Engineer: The target is D,D-heptose 1,7-bisphosphate phosphatase from Gammaproteobacteria: MAMETPPVILLDRDGVLNEDRTDYVKSLAEWVWLPGVREALARLHGAGVRVGVLTNQSCVNKGILAPETLEAIHGRMREEAAAAGGRIDAVFHCPHVDANRCDCRKPLPGLIRQAAVHFGRDPGEMPFVGDAARDLEAAAAAGAPPVLVRTGKGGATEAGALPAGTVVHDDLAAFVAALLGPAREEAAC

The starting nanobody, numbered sequentially, is: DVQLVESGGGLVQAGGSLRVSCAASGRRLWNYVVGWFRQAPGKEREFVAAIIWLVGQTYYADSVKGRFTISRDSAKNTVYLQMNSLKPEDTAVYYCAATKWAKLPEGPEDFKMDYWGQGTQVTVSS

Folding the sequences together gives this model.
Amino acid sequence: MAMETPPVILLDRDGVLNEDRTDYVKSLAEWVWLPGVREALARLHGAGVRVGVLTNQSCVNKGILAPETLEAIHGRMREEAAAAGGRIDAVFHCPHVDANRCDCRKPLPGLIRQAAVHFGRDPGEMPFVGDAARDLEAAAAAGAPPVLVRTGKGGATEAGALPAGTVVHDDLAAFVAALLGPAREEAAC
Amino acid sequence: DVQLVESGGGLVQAGGSLRVSCAASGRRLWNYVVGWFRQAPGKEREFVAAIIWLVGQTYYADSVKGRFTISRDSAKNTVYLQMNSLKPEDTAVYYCAATKWAKLPEGPEDFKMDYWGQGTQVTVSS
Repeated sequence: MAMETPPVILLDRDGVLNEDRTDYVKSLAEWVWLPGVREALARLHGAGVRVGVLTNQSCVNKGILAPETLEAIHGRMREEAAAAGGRIDAVFHCPHVDANRCDCRKPLPGLIRQAAVHFGRDPGEMPFVGDAARDLEAAAAAGAPPVLVRTGKGGATEAGALPAGTVVHDDLAAFVAALLGPAREEAAC
Repeated sequence: DVQLVESGGGLVQAGGSLRVSCAASGRRLWNYVVGWFRQAPGKEREFVAAIIWLVGQTYYADSVKGRFTISRDSAKNTVYLQMNSLKPEDTAVYYCAATKWAKLPEGPEDFKMDYWGQGTQVTVSS
């Protein structure tokens, strides 16, 4: 029996897909997948769920990371997800610092709105999985269902106030198991 | 778009149990919260319990915690409220209601549900 699934899931990058760094991910060598994430992406792809990645990358406008290097990091990320049987359908990033006063830097909802246009979906159809308060606030502001994972900053985030309707899981794999059943799913009913 | 039909209400003695059901139709519920509210004569409608359909996370009013259990059956597209240890104070019309998951801004006591059933009467005699 097929489980109901959302048509699109949106994911924060740092602390959800890869190890978060206080000094930014500045090279391919600094990218480290969190355990179980690539397998979770493969399960989402196999279930027909499209994936968008939303990430604040102020290191670009701070001059710490060239835009071309960020593109290379994201290219490798997408290749490695594909090699594991998954797919990242789109990546949206905000390069801005607070002084830029943009509409896309989380907790502002602009990245979710860009994803909504790209996928042709209402934000309410696209749960957003993040590890930080700014992720959950962006979801609430855009009208997307908020999901918190305990990886990255998530433990500290869970200790604070959470938007109503926030669901909490240990990591992306646990959230995917709640959607699709255990990783070694067998036919039911 | 979403149609909700309650059933299972009735008369029960204090201390007894009753299960009410809410059958949903009209669309997929994966991005909805489905809940139960109740209204006693002369009182405002109050939150009882809710469930986030996709993940099964539940919420309860303090007055019913430990006595009531909300659950869902995806195959039947139905939500249940199992009410145990019933008290005369639980006497009310029980309404099934649904709204989108992302519209639940202040927790389960928010009464801004988009869709409502017609209600089913539960009467608890002393």

Analyst: Every structure and outcome here is computed, and none has been checked by experiment.

Engineer: The first step is L54F, in the binder's CDR2. What happens?

Analyst: Predicted affinity falls. Leu54 rests against the target's Pro6 and Leu179, and with phenylalanine the binder has no reliable pose. Both side chains are hydrophobic, so the rigid ring's shape may be the problem.

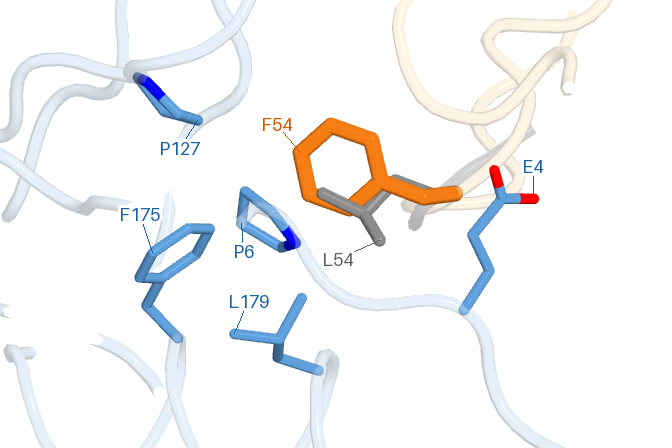
L54F near target Pro6, Phe175 and Leu179, with the old side chain gray, the new one orange and target residues blue. Here and below, any dashes link polar atoms that lie close in one sampled model; the text goes by what most predictions agree on, which may be fewer bonds.

Engineer: What about A102G, in CDR3?

Analyst: That swap is computed to be favorable and enters the working design. Ala102 lies against target Gly143, Ala144 and Pro145, which glycine only grazes. Meanwhile, binder Asn31 gains a hydrogen bond to the backbone of target Gly124. Removing the methyl group may let the loops settle differently.

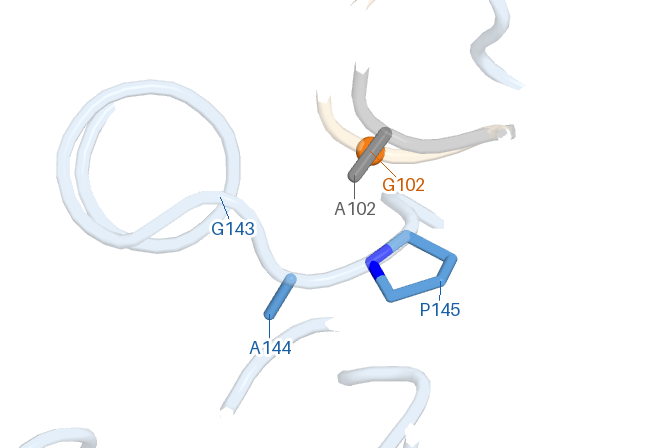
A102G with target Gly143, Ala144 and Pro145.

Engineer: How do I52D, W53Y, L54S and L104D fare together?

Analyst: Predicted affinity is far lower. In the working design, Ile52 meets target Gly165, Trp53 hydrogen-bonds to Glu4, Leu54 covers Pro6 and Leu179, and Leu104 lies on Ala164 and Gly165. The variant cannot be placed with confidence. Putting charged or polar groups on nonpolar contacts is probably costly, though no single swap can be blamed.

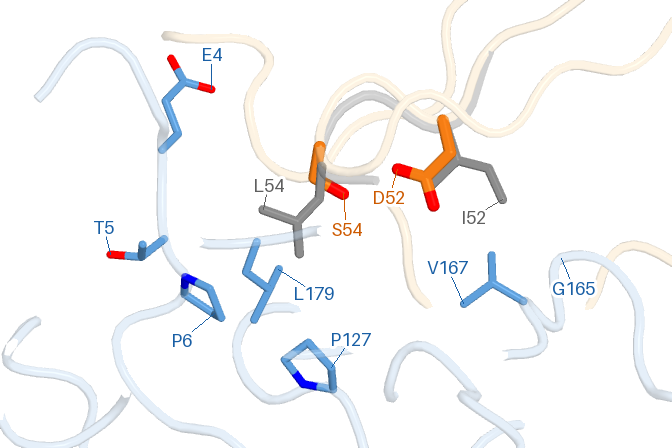
L54S and I52D laid onto the earlier pose, near target Pro6, Gly165, Val167 and Leu179.

Engineer: And I52V alone, in CDR2?

Analyst: It is predicted to be very harmful. Ile52 sits against target Gly165, and valine leaves no dependable pose. Glycine has no side chain to reach toward the binder, so isoleucine's extra carbon may be needed to close the gap.

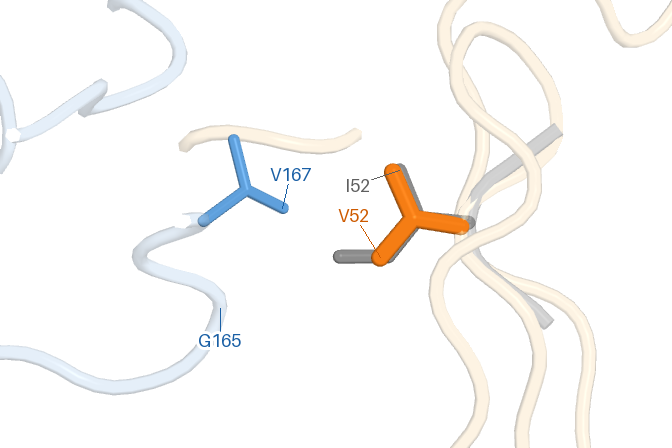
I52V with target Gly165 and Val167.

Engineer: What does L54H do?

Analyst: Predicted affinity falls sharply. Leucine's fit against target Pro6 and Leu179 gives way to an uncertain pose. Histidine's polar ring would probably find few hydrogen-bond partners on that greasy surface.

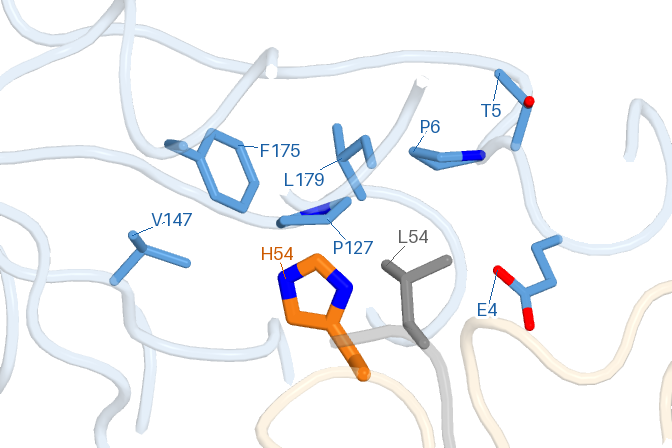
L54H near target Pro6, Pro127, Phe175 and Leu179.

Engineer: And L54W?

Analyst: Tryptophan is computed to be strongly unfavorable. No credible pose replaces the one with leucine on target Pro6 and Leu179. Three different rings now fare worse than leucine, suggesting that this site prefers a compact, branched side chain.

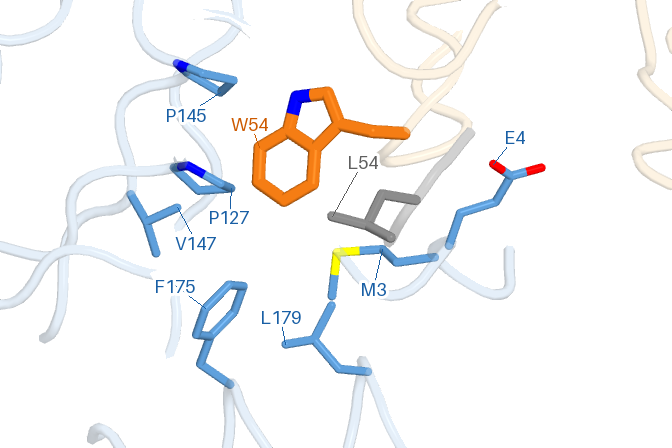
L54W near target Pro127, Val147, Phe175 and Leu179.

Engineer: The next step combines W30L, I52L, L54F and L104V.

Analyst: Predicted affinity is much lower, and the binder's placement is unresolved. Trp30, in CDR1, normally spreads across target Glu4, Pro6, Pro7 and Glu125, an area leucine could hardly cover. The other swaps alter the side chains facing Gly165, Leu179 and Ala164. Keeping all four hydrophobic is not enough, but their effects cannot be separated, and L54F is already unfavorable alone.

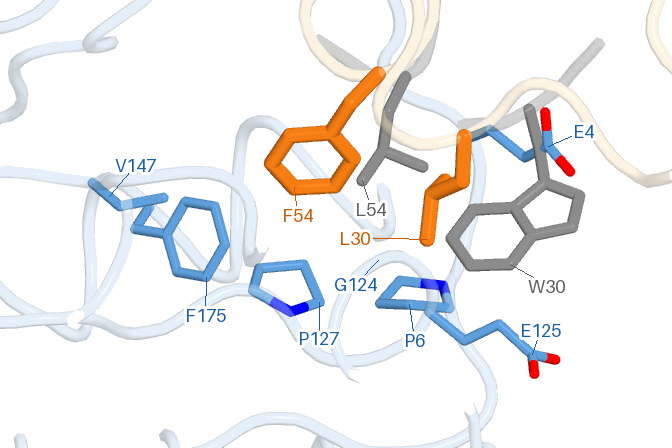
L54F and W30L near target Glu4, Pro6, Glu125 and Phe175.

Engineer: What comes of V55R, in CDR2?

Analyst: The swap is predicted to be severely harmful. Val55 nestles against target Val167 and Phe175, while arginine yields no trustworthy pose. A long, charged side chain probably suits that nonpolar patch poorly.

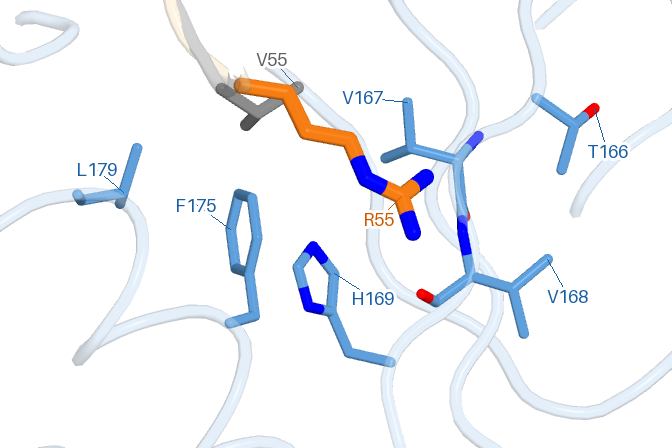
V55R laid onto the earlier pose, near target Val167, His169 and Phe175.

Engineer: How about R28P, in CDR1?

Analyst: Predicted affinity falls, so arginine stays. Both Arg28 and proline merely brush target Glu4, but binder Val55 loses its contact with target Phe175. The local contacts do not explain that distant change.

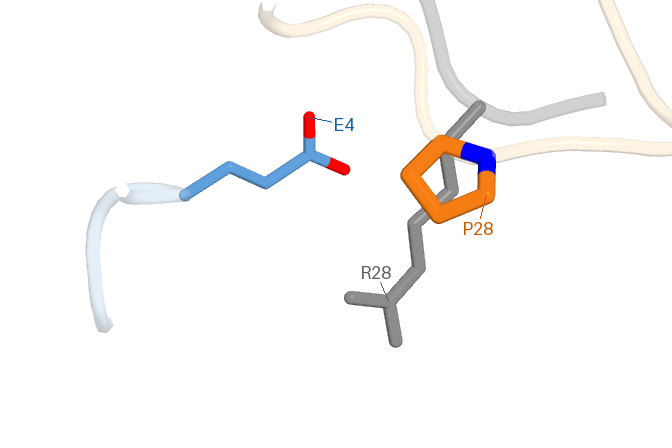
R28P with target Glu4.

Engineer: And P105N, in CDR3?

Analyst: It is predicted to be helpful, and joins Gly102 in the working design. Pro105 skims target Ala164, and asparagine lightly touches both Ala164 and Ala140. Such faint contacts explain little, though releasing proline's backbone constraint might help the loop.

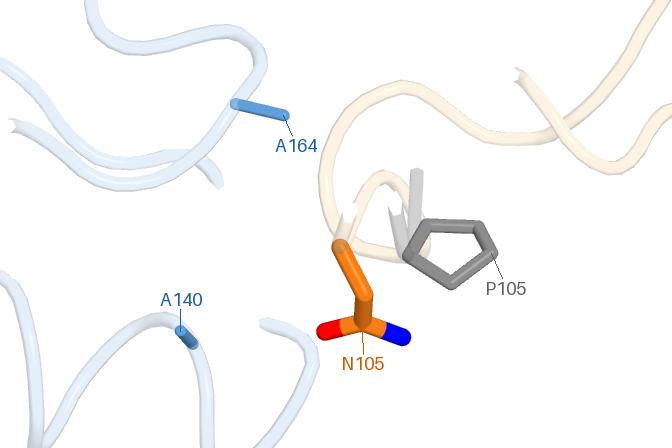
P105N with target Ala140 and Ala164.

Engineer: What happens with R28P, K100R, W101H and N105K together?

Analyst: Predicted affinity rises, and all four carry forward. Arg28, which by now forms a salt bridge with target Glu4, gives way to a proline with no stable contact. Arg100 preserves Lys100's salt bridge to target Asp122. His101 gives up tryptophan's contacts with Val147 and Val167, but retains Pro145, Gly165 and the hydrogen bond to the Gly165 backbone. Lys105 just grazes Ala164.

Elsewhere, binder Ile52 gains target Val167, and Leu54 gains Pro127 and Phe175. The smaller ring at 101 might let CDR2 sit closer, but the credit belongs to the set. R28P is unfavorable alone in an earlier design, so either its effect depends on context or the others outweigh it.

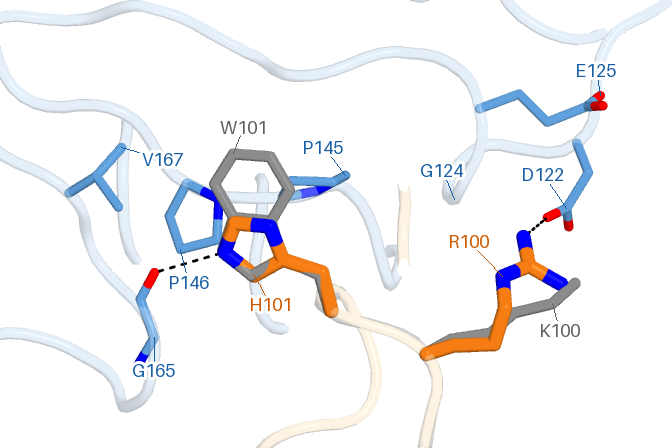
W101H and K100R near target Asp122, Pro145, Gly165 and Val167.

Engineer: On that background, what does L54A do?

Analyst: It is computed to be highly unfavorable. Leu54 now contacts target Pro6, Pro127, Phe175 and Leu179, and alanine leaves the pose in doubt. A methyl group probably cannot fill that space. Given the results with rings, both size and shape seem to matter.

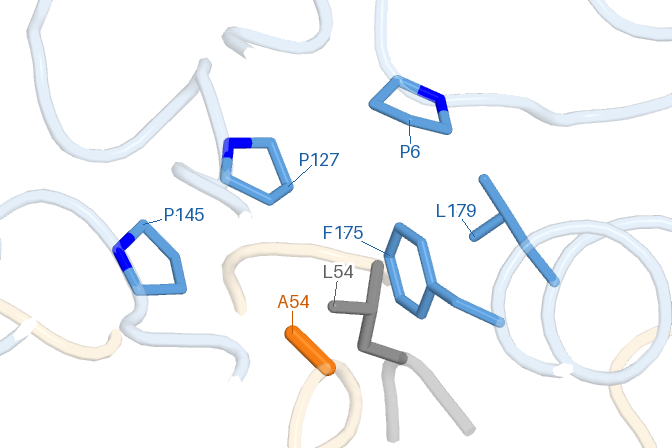
L54A near target Pro6, Pro127, Phe175 and Leu179.

Engineer: What about V33I, in CDR1?

Analyst: Predicted affinity falls steeply, and no convincing pose emerges. Val33 has no persistent target contact, so the interface offers no direct explanation. The added carbon may disturb how the binder's own loops fit together.

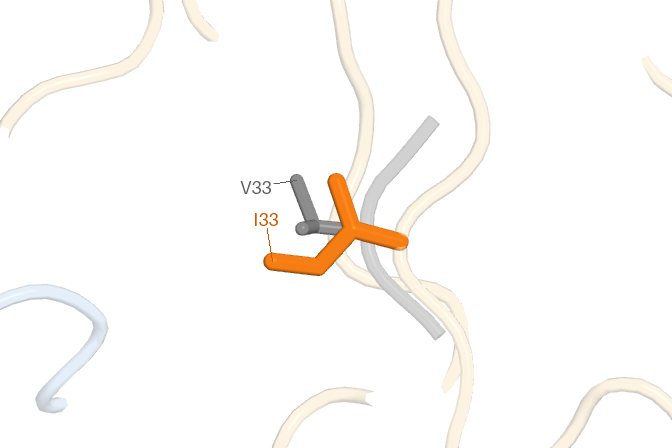
V33I, with no target residue close enough to be drawn.

Engineer: How does the set I52V, R100S, H101R and L104V fare?

Analyst: It is predicted to be very harmful, and the binder shifts on the target. Val52 loses target Gly165 and only brushes Val167. Ser100 drops the Asp122 salt bridge. Arg101 loses Pro145 and the Gly165 hydrogen bond, just reaching Ala164, while Val104 moves from Ala164 to Gly165. Binder Trp30 exchanges Pro7, Glu125 and Pro127 for Thr5.

Binder Asn31 does gain target Pro145, and Gly102 forms a backbone hydrogen bond with Gly165. These apparently fail to offset the losses, which cannot be pinned on one swap.

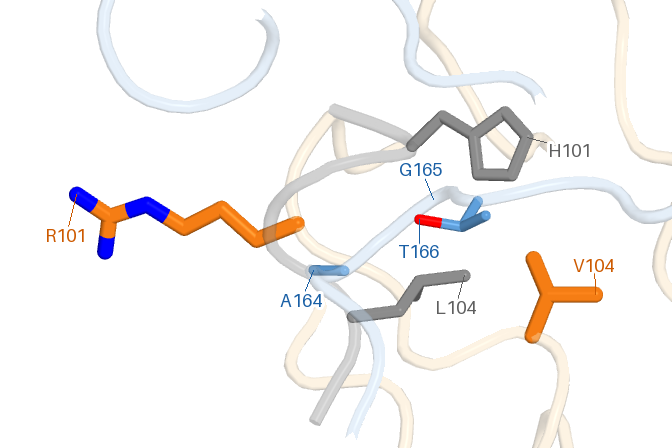
H101R and L104V near target Ala164, Gly165 and Thr166, with the old binder laid onto the new pose.

Engineer: And I52V by itself in this working design?

Analyst: Predicted affinity is again far lower. Isoleucine rests on target Gly165 and Val167, whereas valine keeps only a light touch on Val167. The pose moves: binder Trp30 trades Pro127 for Thr5, Val55 loses His169, and Gln57 loses Val167. Ile52 therefore seems to help position its neighbors.

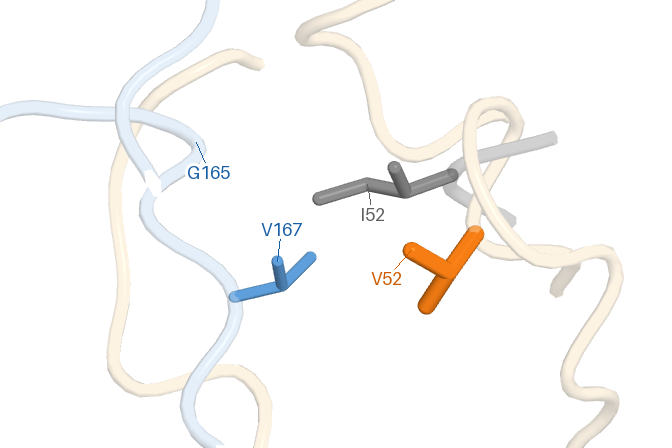
I52V beside target Gly165 and Val167.

Engineer: What does V55A do?

Analyst: That swap is computed to be strongly unfavorable. Val55 contacts target Val167, His169, Phe175 and Ala178, and alanine retains only His169 and Phe175. Binder Gln57 gains a hydrogen bond to the backbone of target Val168, which apparently cannot replace the lost nonpolar contact.

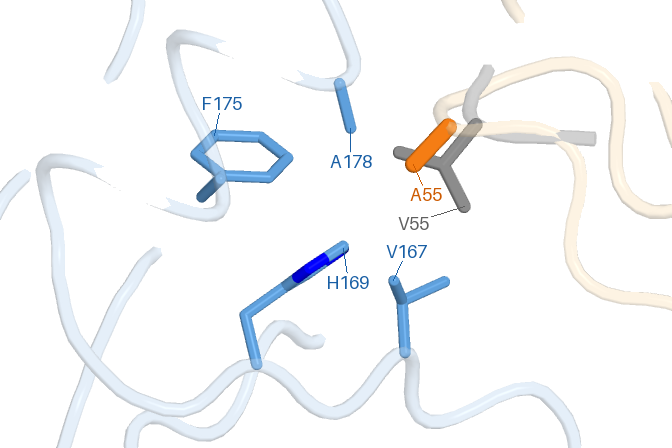
V55A with target Val167, His169, Phe175 and Ala178.

Engineer: Which design is best overall?

Analyst: The working design carrying R28P, K100R, W101H, A102G and P105K, the last reached by way of asparagine. Its predicted affinity is far higher than the starting nanobody's, although confidence in the modelled interface is only moderate.

Its sequence is: DVQLVESGGGLVQAGGSLRVSCAASGRPLWNYVVGWFRQAPGKEREFVAAIIWLVGQTYYADSVKGRFTISRDSAKNTVYLQMNSLKPEDTAVYYCAATRHGKLKEGPEDFKMDYWGQGTQVTVSS

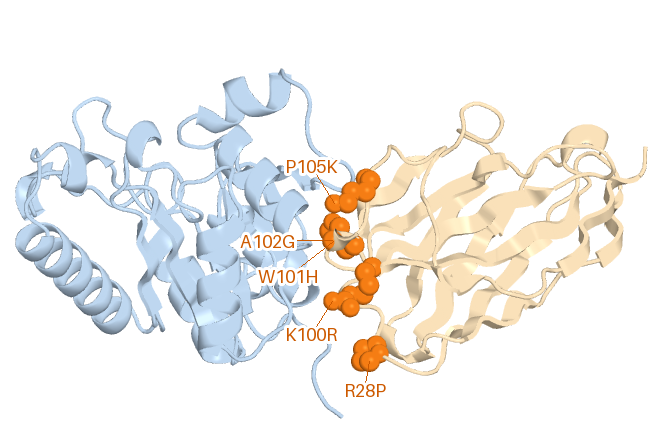
The whole final complex, with the target pale blue, the binder pale orange and side chains that differ from the start as orange spheres.

Engineer: So what does this target want from a binder?

Analyst: The predictions favor a closely fitted aliphatic CDR2. Ile52 lies on target Gly165 and Val167, Leu54 among Pro6, Pro127, Phe175 and Leu179, and Val55 against Val167, His169, Phe175 and Ala178. In CDR1, Trp30 offers a broad ring to the target's N-terminal loop, Glu125 and Pro127, though it is never changed alone.

Around that core, the favored design has a positive charge at binder position 100 for target Asp122, and hydrogen bonds from Asn31 and His101 to the backbones of target Gly124 and Gly165. Glycine is preferred to alanine at 102, and position 105 does well without proline.

The predictions argue against shortening the binder's side chains at 52, 54 or 55, placing a ring at 54 or arginine at 55, and enlarging Val33 to isoleucine.